Mutating a minibinder against a Chromatiaceae diguanylate cyclase

Target, a diguanylate cyclase from Chromatiaceae: MLDIELIRCKRYDLVCCLAELKIDSIDDLRATHGQIAAEAVLMQCGVRLATIIRGCDMLGRLDGERFGLILPRTSLQHGIIAVERIRAILAATSLGLPDSDERVQVSLSIGIAALQETIPERKHLQQLAHRRLERALQAGRGQLVAEAS

Starting binder, 69 residues: MLLFDPEFMRRLLEALRFSPAALELAFEYHESIREAGGDPALQEERRREFERRFYEFLQSPEYRRERAR

Folding the sequences together gives this model.
């Protein structure tokens, strides 16, 4: 029979966040400069993000346009601080375009959710983060959404 | 300092939906990176080990039982 107190202690140790990130202007960039330029900007953004995050954080592209960021052992409050720092740094960064001396500034829309928010109802963590990303995009972009709705 | 492969990320996110064992692997990775003390070569080794252990876990009876629920 499982020790209820051990189960409670394990739950408290299971802090993790998931964020979904999207470059606000990626569709406009693709339309204006083409798919190769859009992919180059996505790659540069990914490299910059990987430089900013902790070594234990797990960053990767989820599809052609979104990044997934897993923050192990990170509370929602600390996760919000981390992704807001990422958003601010990226907003202050310019990225280069292939075949040109032109540079562009980008902004990120971010949805973040914590594993603790899925308990006890066993909600789907990625779906929460994704819905919050979608709300950030609809709310005028360049925003972080971390609250339920 | 490379991005995780999109397929790896997809599989990890799927496992984290329902597998406490997958979360434990992610926490072990977190600790192994912290123990590497900022050494880039050691961190890369720990990352490769994590990727390998995770793919092995996906083939384990434990994961298959968790997924079947």
């Amino acid at each position: 029979m499982l020790d209820i107190e051990l189960i409670r202690c394990k739950r408290y140790d299971l802090v993790c966040c998931l964020a979904e990130l999207k470059i606000d202007s990626i569709d406009d960039l693709r339309a204006t400069h083409g798919q190769i330029a859009a992919e180059a900007v996505l790659m540069q953004c990914g490299v910059r993000l990987a430089t900013i995050i902790r070594g234990c954080d797990m960053l990767g592209r989820l599809d052609g346009e979104r990044f997934g960021l897993i923050l192990p052992r990170t509370s929602l409050q600390h996760g919000i601080i981390a992704v807001e720092r990422i958003r601010a740094i990226l907003a202050a960064t310019s990225l280069g375009l292939p075949d040109s001396d032109e540079r562009v500034q980008v902004s990120l829309s971010i949805g973040i959710a914590a594993l603790q928010e899925t308990i006890p109802e066993r909600k789907h963590l990625q779906q929460l983060a994704h819905r919050r990303l979608e709300r950030a995009l609809q709310a005028g972009r360049g925003q972080l959404v971390a609250e339920a709705s | 300092m490379l991005l995780f492969d999109p397929e790896f990320m997809r599989r990890l996110l799927e496992a984290l939906r329902f597998s406490p064992a997958a979360l434990e692997l992610a926490f072990e990775y977190h600790e192994s990176i912290r123990e590497a003390g900022g050494d880039p070569a050691l961190q890369e080794e720990r990352r490769r080990e994590f990727e390998r252990r995770f793919y092995e876990f996906l083939q384990s009876p434990e994961y298959r039982r968790e997924r079947a629920r």

The site was a largely hydrophobic stretch of the target's strands, including Met58, Leu59 and Ile70, bordered by loops carrying Arg122 and Lys123. The binder's opening loop paired backbone to backbone with target Leu59, its first helix crossed the strands, and its second lay against target Leu14, Cys56 and Pro72.

All structures and binding effects described here were computed, not measured. Each variant was made from, and compared with, the best design so far, called the parent sequence.

The R10N variant's predicted affinity sank far below that of the parent sequence. Arg10, in the binder's first helix, had no lasting contact with the target, and Asn10 only grazed target Leu62. Elsewhere, binder Phe4 lost its packing against target Leu59, and binder Tyr29 its hydrogen bond to the target Gly55 backbone. Asparagine suits helices less well than arginine, so the mutation may have unsettled the binder's own structure.

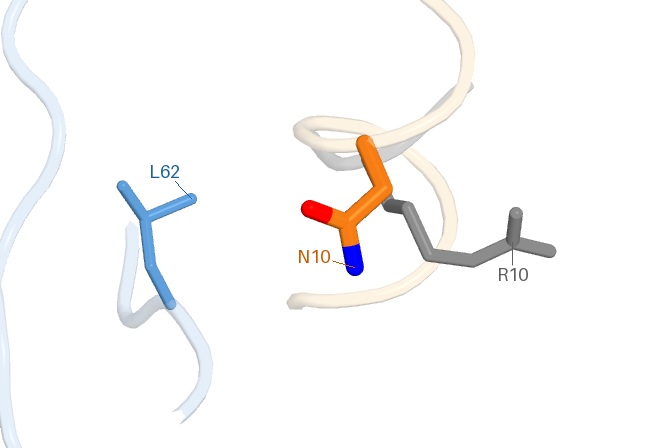
R10N near target Leu62, with the old side chain in gray, the new one in orange and the target in blue. These views use one predicted model apiece and draw its polar contacts as dashes; some don't hold up in repeat predictions, and the text doesn't count them.

Swapping in F4L was predicted to leave a weaker binder. In the opening loop, Leu4 kept the contacts of Phe4 with target Met58 and Leu59, including the backbone hydrogen bond. However, binder Met9 parted from target Leu59, and binder Leu13 from target Gln126. The larger aromatic ring may have helped to seat the neighboring helix.

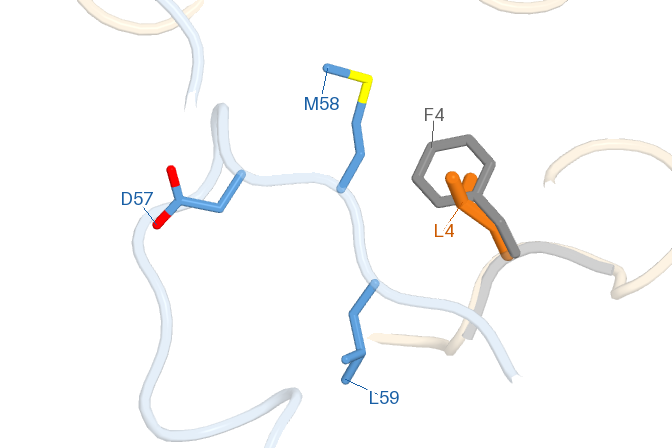
F4L beside target Asp57, Met58 and Leu59.

Following R17E, the binder was expected to hold the target more tightly. Arg17, in the first helix, had found no stable partner, whereas Glu17 rested against target Leu125 and hydrogen-bonded to the backbone of target His124, Leu125 and Gln126. A carboxylate can accept hydrogen bonds from exposed backbone NH groups where a helix begins, and its charge probably suited the basic loop nearby. R17E was carried forward.

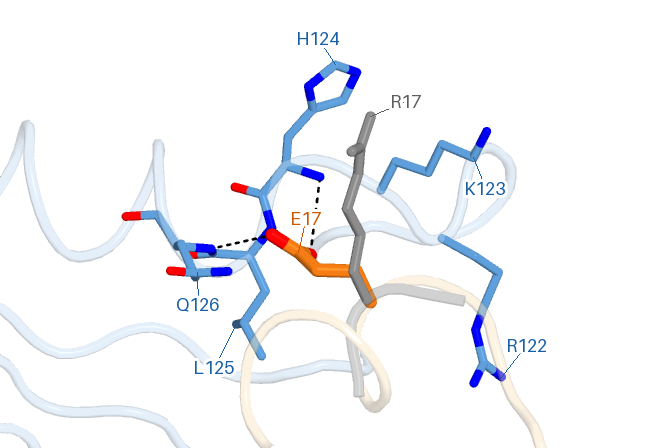
R17E beside the target segment from Arg122 to Gln126.

Where L13I and L16I were made together, the computed affinity climbed. Both first-helix positions kept their partners: target Leu18, Ile70 and Gln126 for residue 13, and target Ile70 for residue 16. Binder Glu17 even lost its bond to the target Leu125 backbone, so the contacts did not explain the gain, and neither mutation could be credited alone. Both joined the parent sequence.

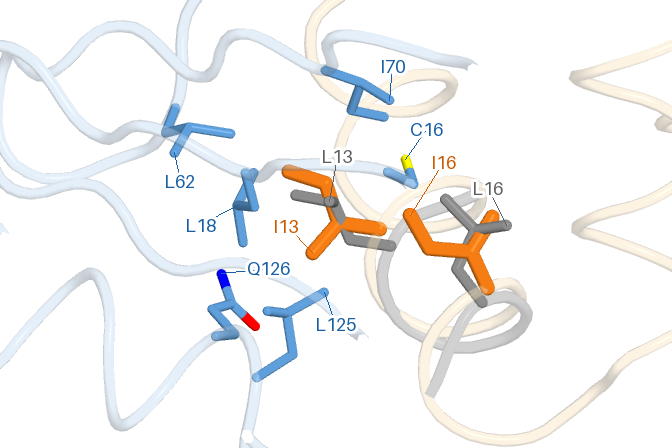
L13I and L16I among target residues including Leu18, Ile70 and Gln126.

The next variant combined M9Y and Y29V, and it was modelled as a far looser binder than the parent sequence. Binder Met9, in the first helix, had lain over target Met58, Leu59, Gly60, Gly68 and Ile70. Tyr9 kept these neighbors and added hydrogen bonds to the target backbone. In the second helix, Val29 retained target Met58 but lost Cys56, while binder Glu17 lost its bond to the target His124 backbone. Burying a rigid, polar-tipped ring may have cost more than the new bonds returned, or shrinking residue 29 may have done the harm.

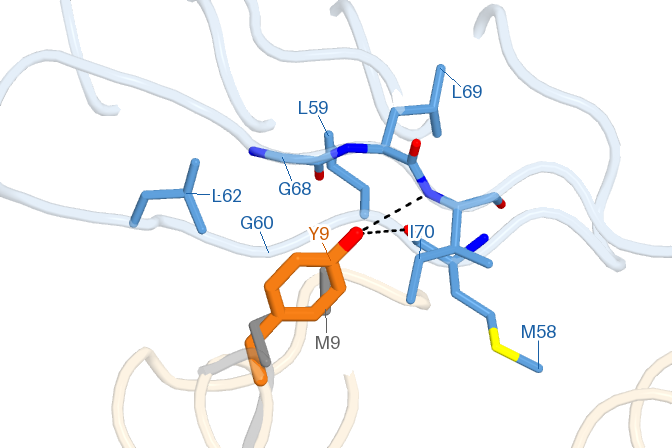
M9Y against target Met58 to Gly60, Leu62, and Gly68 to Ile70.

The H30S variant was expected to bind about as tightly as the parent sequence. His30, in the second helix, had touched target Cys56, Pro72 and Arg73, and the smaller serine reached only Pro72. Among other shifts, binder Ala26 settled against target Met58 and binder Leu23 left target Leu115. The wider reach of histidine apparently added little, but the parent sequence was kept.

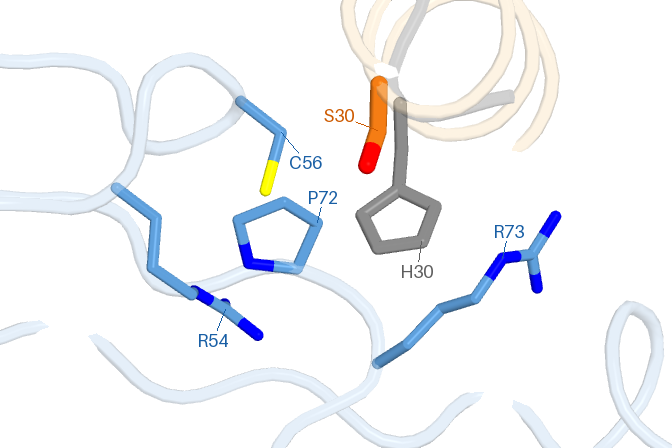
H30S near target Arg54, Cys56, Pro72 and Arg73.

The F4Y variant's predicted affinity stayed roughly level with that of the parent sequence. Tyr4 preserved the loop's contact with target Met58 and its backbone bond to target Leu59, adding packing against Leu59 and a backbone bond to target Arg61. Binder Met9, meanwhile, lost target Met58. Taken with F4L, this suggested that the aromatic ring mattered and that a hydroxyl was tolerated. Phe4 stayed.

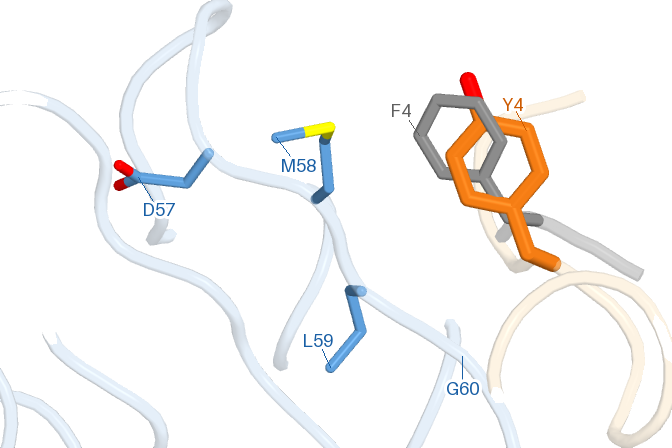
F4Y beside target Asp57 to Gly60.

Introducing I16R, F18M, E31Q and I33A gave a much weaker binder in the prediction. In the first helix, Arg16 touched target Cys16 instead of Ile70, and Met18 gave up a faint contact with target Lys123. In the second, Gln31 brushed target Arg73 where glutamate had made no regular contact, and Ala33 kept target Cys56 but lost Gly55. Binder Ile13, Leu23 and Phe27 also lost some packing. A charge beside the hydrophobic strands and a shortened side chain at position 33 were both plausible causes, though neither was tested alone.

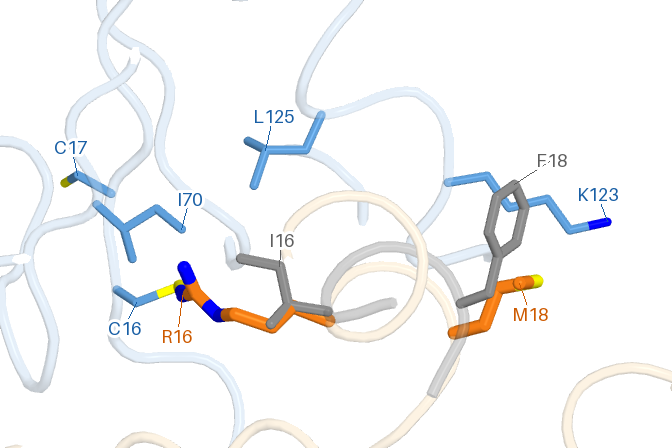
I16R and F18M near target residues including Cys16, Ile70 and Lys123.

Following L23F and A26D, the binder was predicted to bind far less tightly. Both lay in the second helix. Phe23 met the same target residues as leucine had: Leu14, Cys16 and Leu115. Ala26 had lightly touched target Met58 and Pro72, whereas Asp26 pressed against Pro72, which binder Phe27 no longer contacted. Stripping water from a carboxylate on a nonpolar surface is costly and may explain the result, although the added bulk at position 23 could also have contributed.

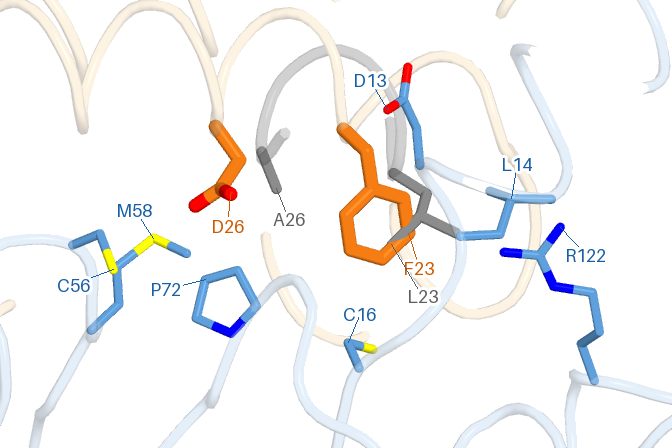
L23F and A26D near target residues including Leu14, Cys16, Met58 and Pro72.

Where P20V was made, the modelled affinity was essentially preserved. Pro20, early in the second helix, had only skimmed target Arg122, and valine made similarly slight contact with target Arg11 and Leu14. Neither nonpolar side chain seemed to gain much from this edge of the site, and the mutation was not kept.

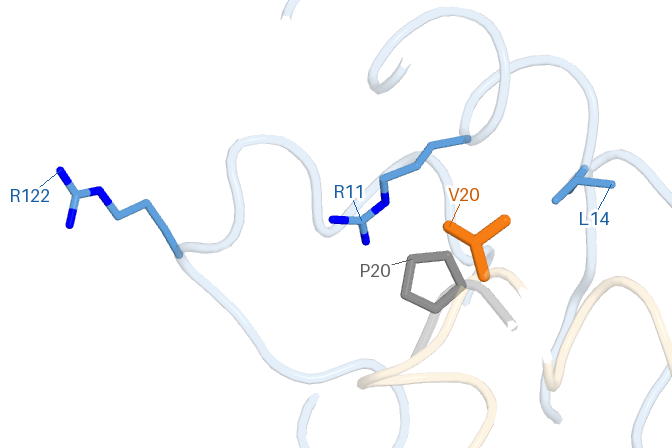
P20V near target Arg11, Leu14 and Arg122.

Another variant brought together L2A, F18Y, F27Y and H30S, and it was computed to be about as tight a binder as the parent sequence. In the opening loop, Ala2 lost leucine's contact with target Ala50, while in the first helix Tyr18 leaned more fully on target Lys123. In the second helix, Tyr27 kept phenylalanine's partners and added packing and a hydrogen bond at target Val15, and Ser30 again reached only target Pro72. Gains and losses may have cancelled, or each may have been small. None of these mutations was retained.

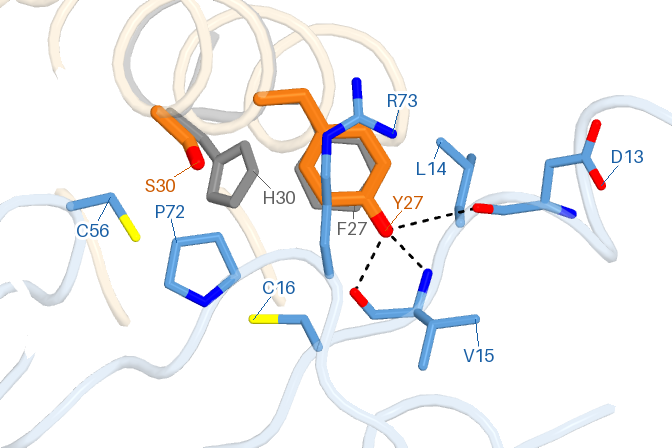
F27Y and H30S near target residues including Leu14, Val15, Pro72 and Arg73.

The E17K variant was expected to bind more weakly than the parent sequence. Lys17 still touched target Lys123, but lost glutamate's packing against target His124 and Leu125 and its bonds to the backbone of His124 and Gln126. Like the original arginine, lysine is positive and its side chain cannot accept hydrogen bonds, which supported the inference that this first-helix position benefited from a carboxylate.

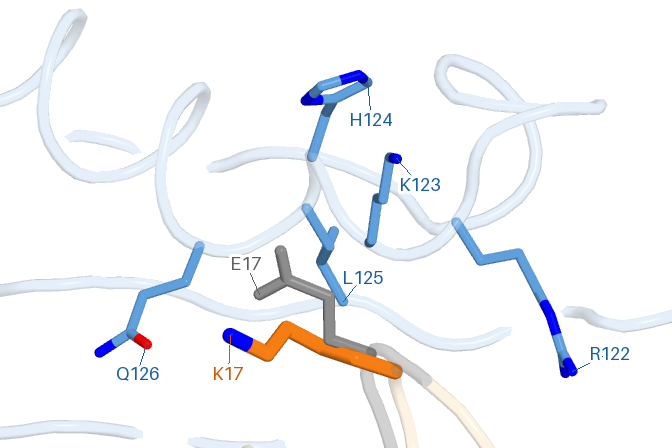
E17K beside target Arg122 to Gln126.

With L3M, M9L, L12R and F27Y, predicted affinity fell far below that of the parent sequence. The variant could not be placed reliably on the target, so its contacts were unknown. Previously, binder Leu3 and Met9 had covered target Leu59 and Gly60, binder Leu12 had rested on target Ile70, and binder Phe27 had lain by target Pro72. Arginine facing the hydrophobic Ile70 was a reasonable suspect, and F27Y had been tolerated in other company, but the cause was not isolated.

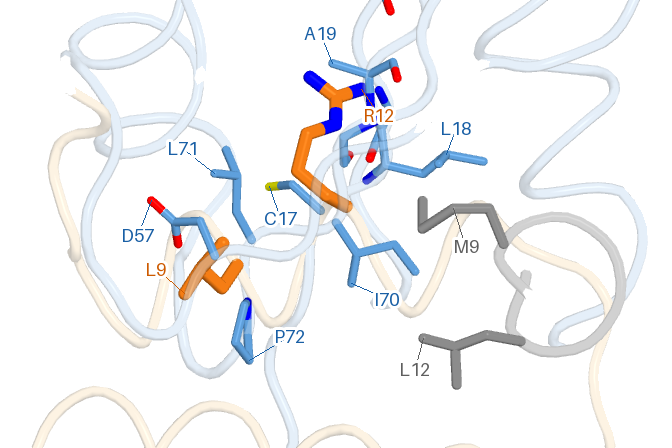
M9L and L12R laid onto the parent sequence's pose, near target residues including Leu18, Leu69 and Ile70.

Swapping in M1S, L3I, P20D and R67A was predicted to make a stronger binder. In the opening loop, Ser1 grazed target Ala50 where methionine had lacked a partner, and Ile3 kept target Gly46 and Leu59 while trading Gly60 and Phe67 for Ala50. Asp20 turned proline's glancing contact with target Arg122 into a salt bridge. The backbones of binder Ile16 and Glu17 also gained hydrogen bonds to that arginine, and Glu17 regained its bond to the target Leu125 backbone. Binder position 67, in the fourth helix, had no persistent contact before or after. The network around Arg122 offered a plausible explanation, though no mutation's share could be separated. All four were carried forward.

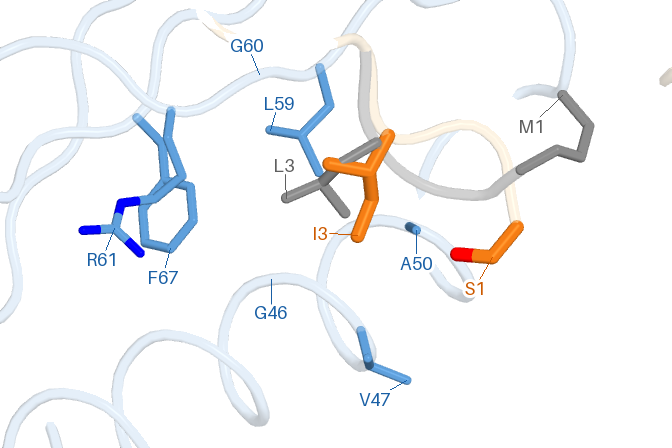
L3I and M1S near target residues including Gly46, Ala50 and Leu59.

Following I3F, the binder was expected to bind about as tightly as the parent sequence. Phe3 kept target Gly46 and Leu59 and exchanged Ala50 for Met43 and Val47, while binder Leu2 came to lie against target Val47 and Ala50. This surface seemed to accommodate a larger hydrophobic side chain without rewarding it, and Ile3 remained.

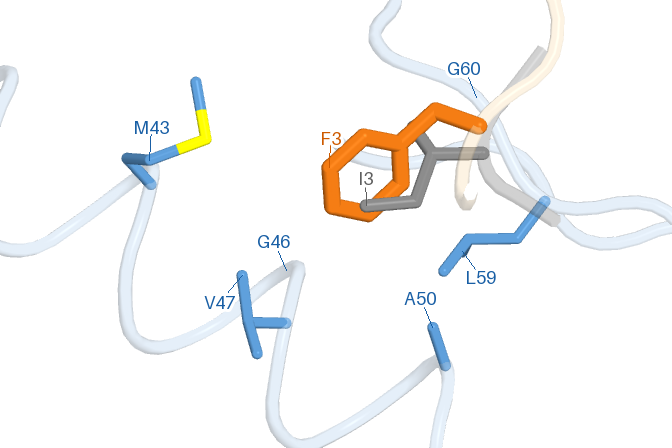
I3F near target residues including Met43, Gly46, Val47 and Leu59.

Where F4W and L12D were made together, the computed affinity dropped steeply. No trustworthy model of the complex emerged. Binder Phe4 had held the opening loop against target Met58 and Leu59, and binder Leu12 had covered target Ile70. Tryptophan may have been too large, or aspartate too polar. The variant containing L12R had behaved similarly, which suggested, without proving, that position 12 tolerated charge poorly.

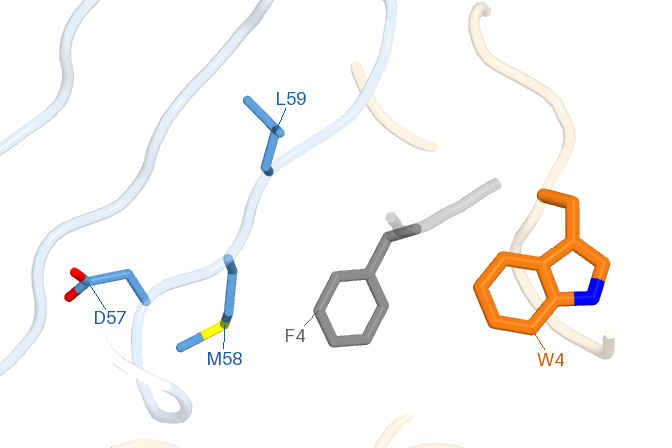
F4W laid onto the parent sequence's pose, beside target Asp57, Met58 and Leu59.

The best design overall carried M1S, L3I, L13I, L16I, R17E, P20D and R67A, and it was predicted to bind far better than the starting binder.

Final sequence: SLIFDPEFMRRLIEAIEFSDAALELAFEYHESIREAGGDPALQEERRREFERRFYEFLQSPEYRREAAR

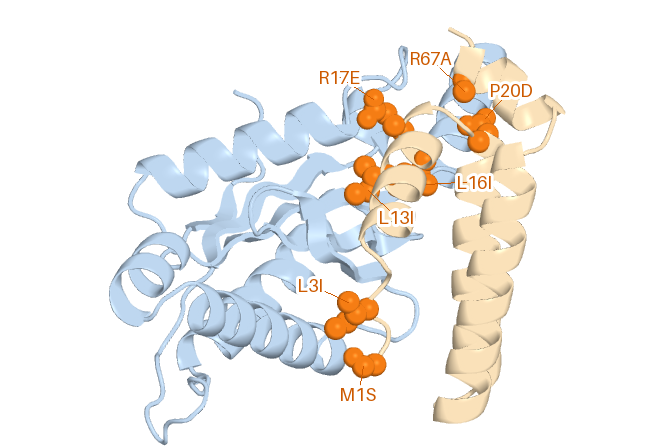
The whole final complex, with the target in pale blue, the binder in pale orange and side chains that differ from the start as orange spheres.

Against this target, the predictions favored a hydrophobic center with an acidic edge. Binder Met9, Leu12, Ile13 and Ile16 gathered around target Ile70, and Phe4 held the opening loop along target Met58 and Leu59. Phenylalanine or tyrosine served at position 4, and isoleucine or phenylalanine at position 3. Binder Leu23, Phe27, Tyr29, Ile33 and Phe50 extended the packing, while position 30 tolerated a small serine. At the edge, the clearest single preference was for glutamate at position 17, bonded to the target backbone from His124 to Gln126. Binder Asp20, paired with target Arg122, was favored as part of a group of mutations.

The predictions disfavored a positive side chain at position 17, leucine at position 4 and asparagine at position 10, even though that position hardly met the target. Less certainly, because the mutations came in combination, they argued against charges at positions 12, 16 and 26, aromatic rings at positions 9 and 23, and smaller side chains at positions 29 and 33.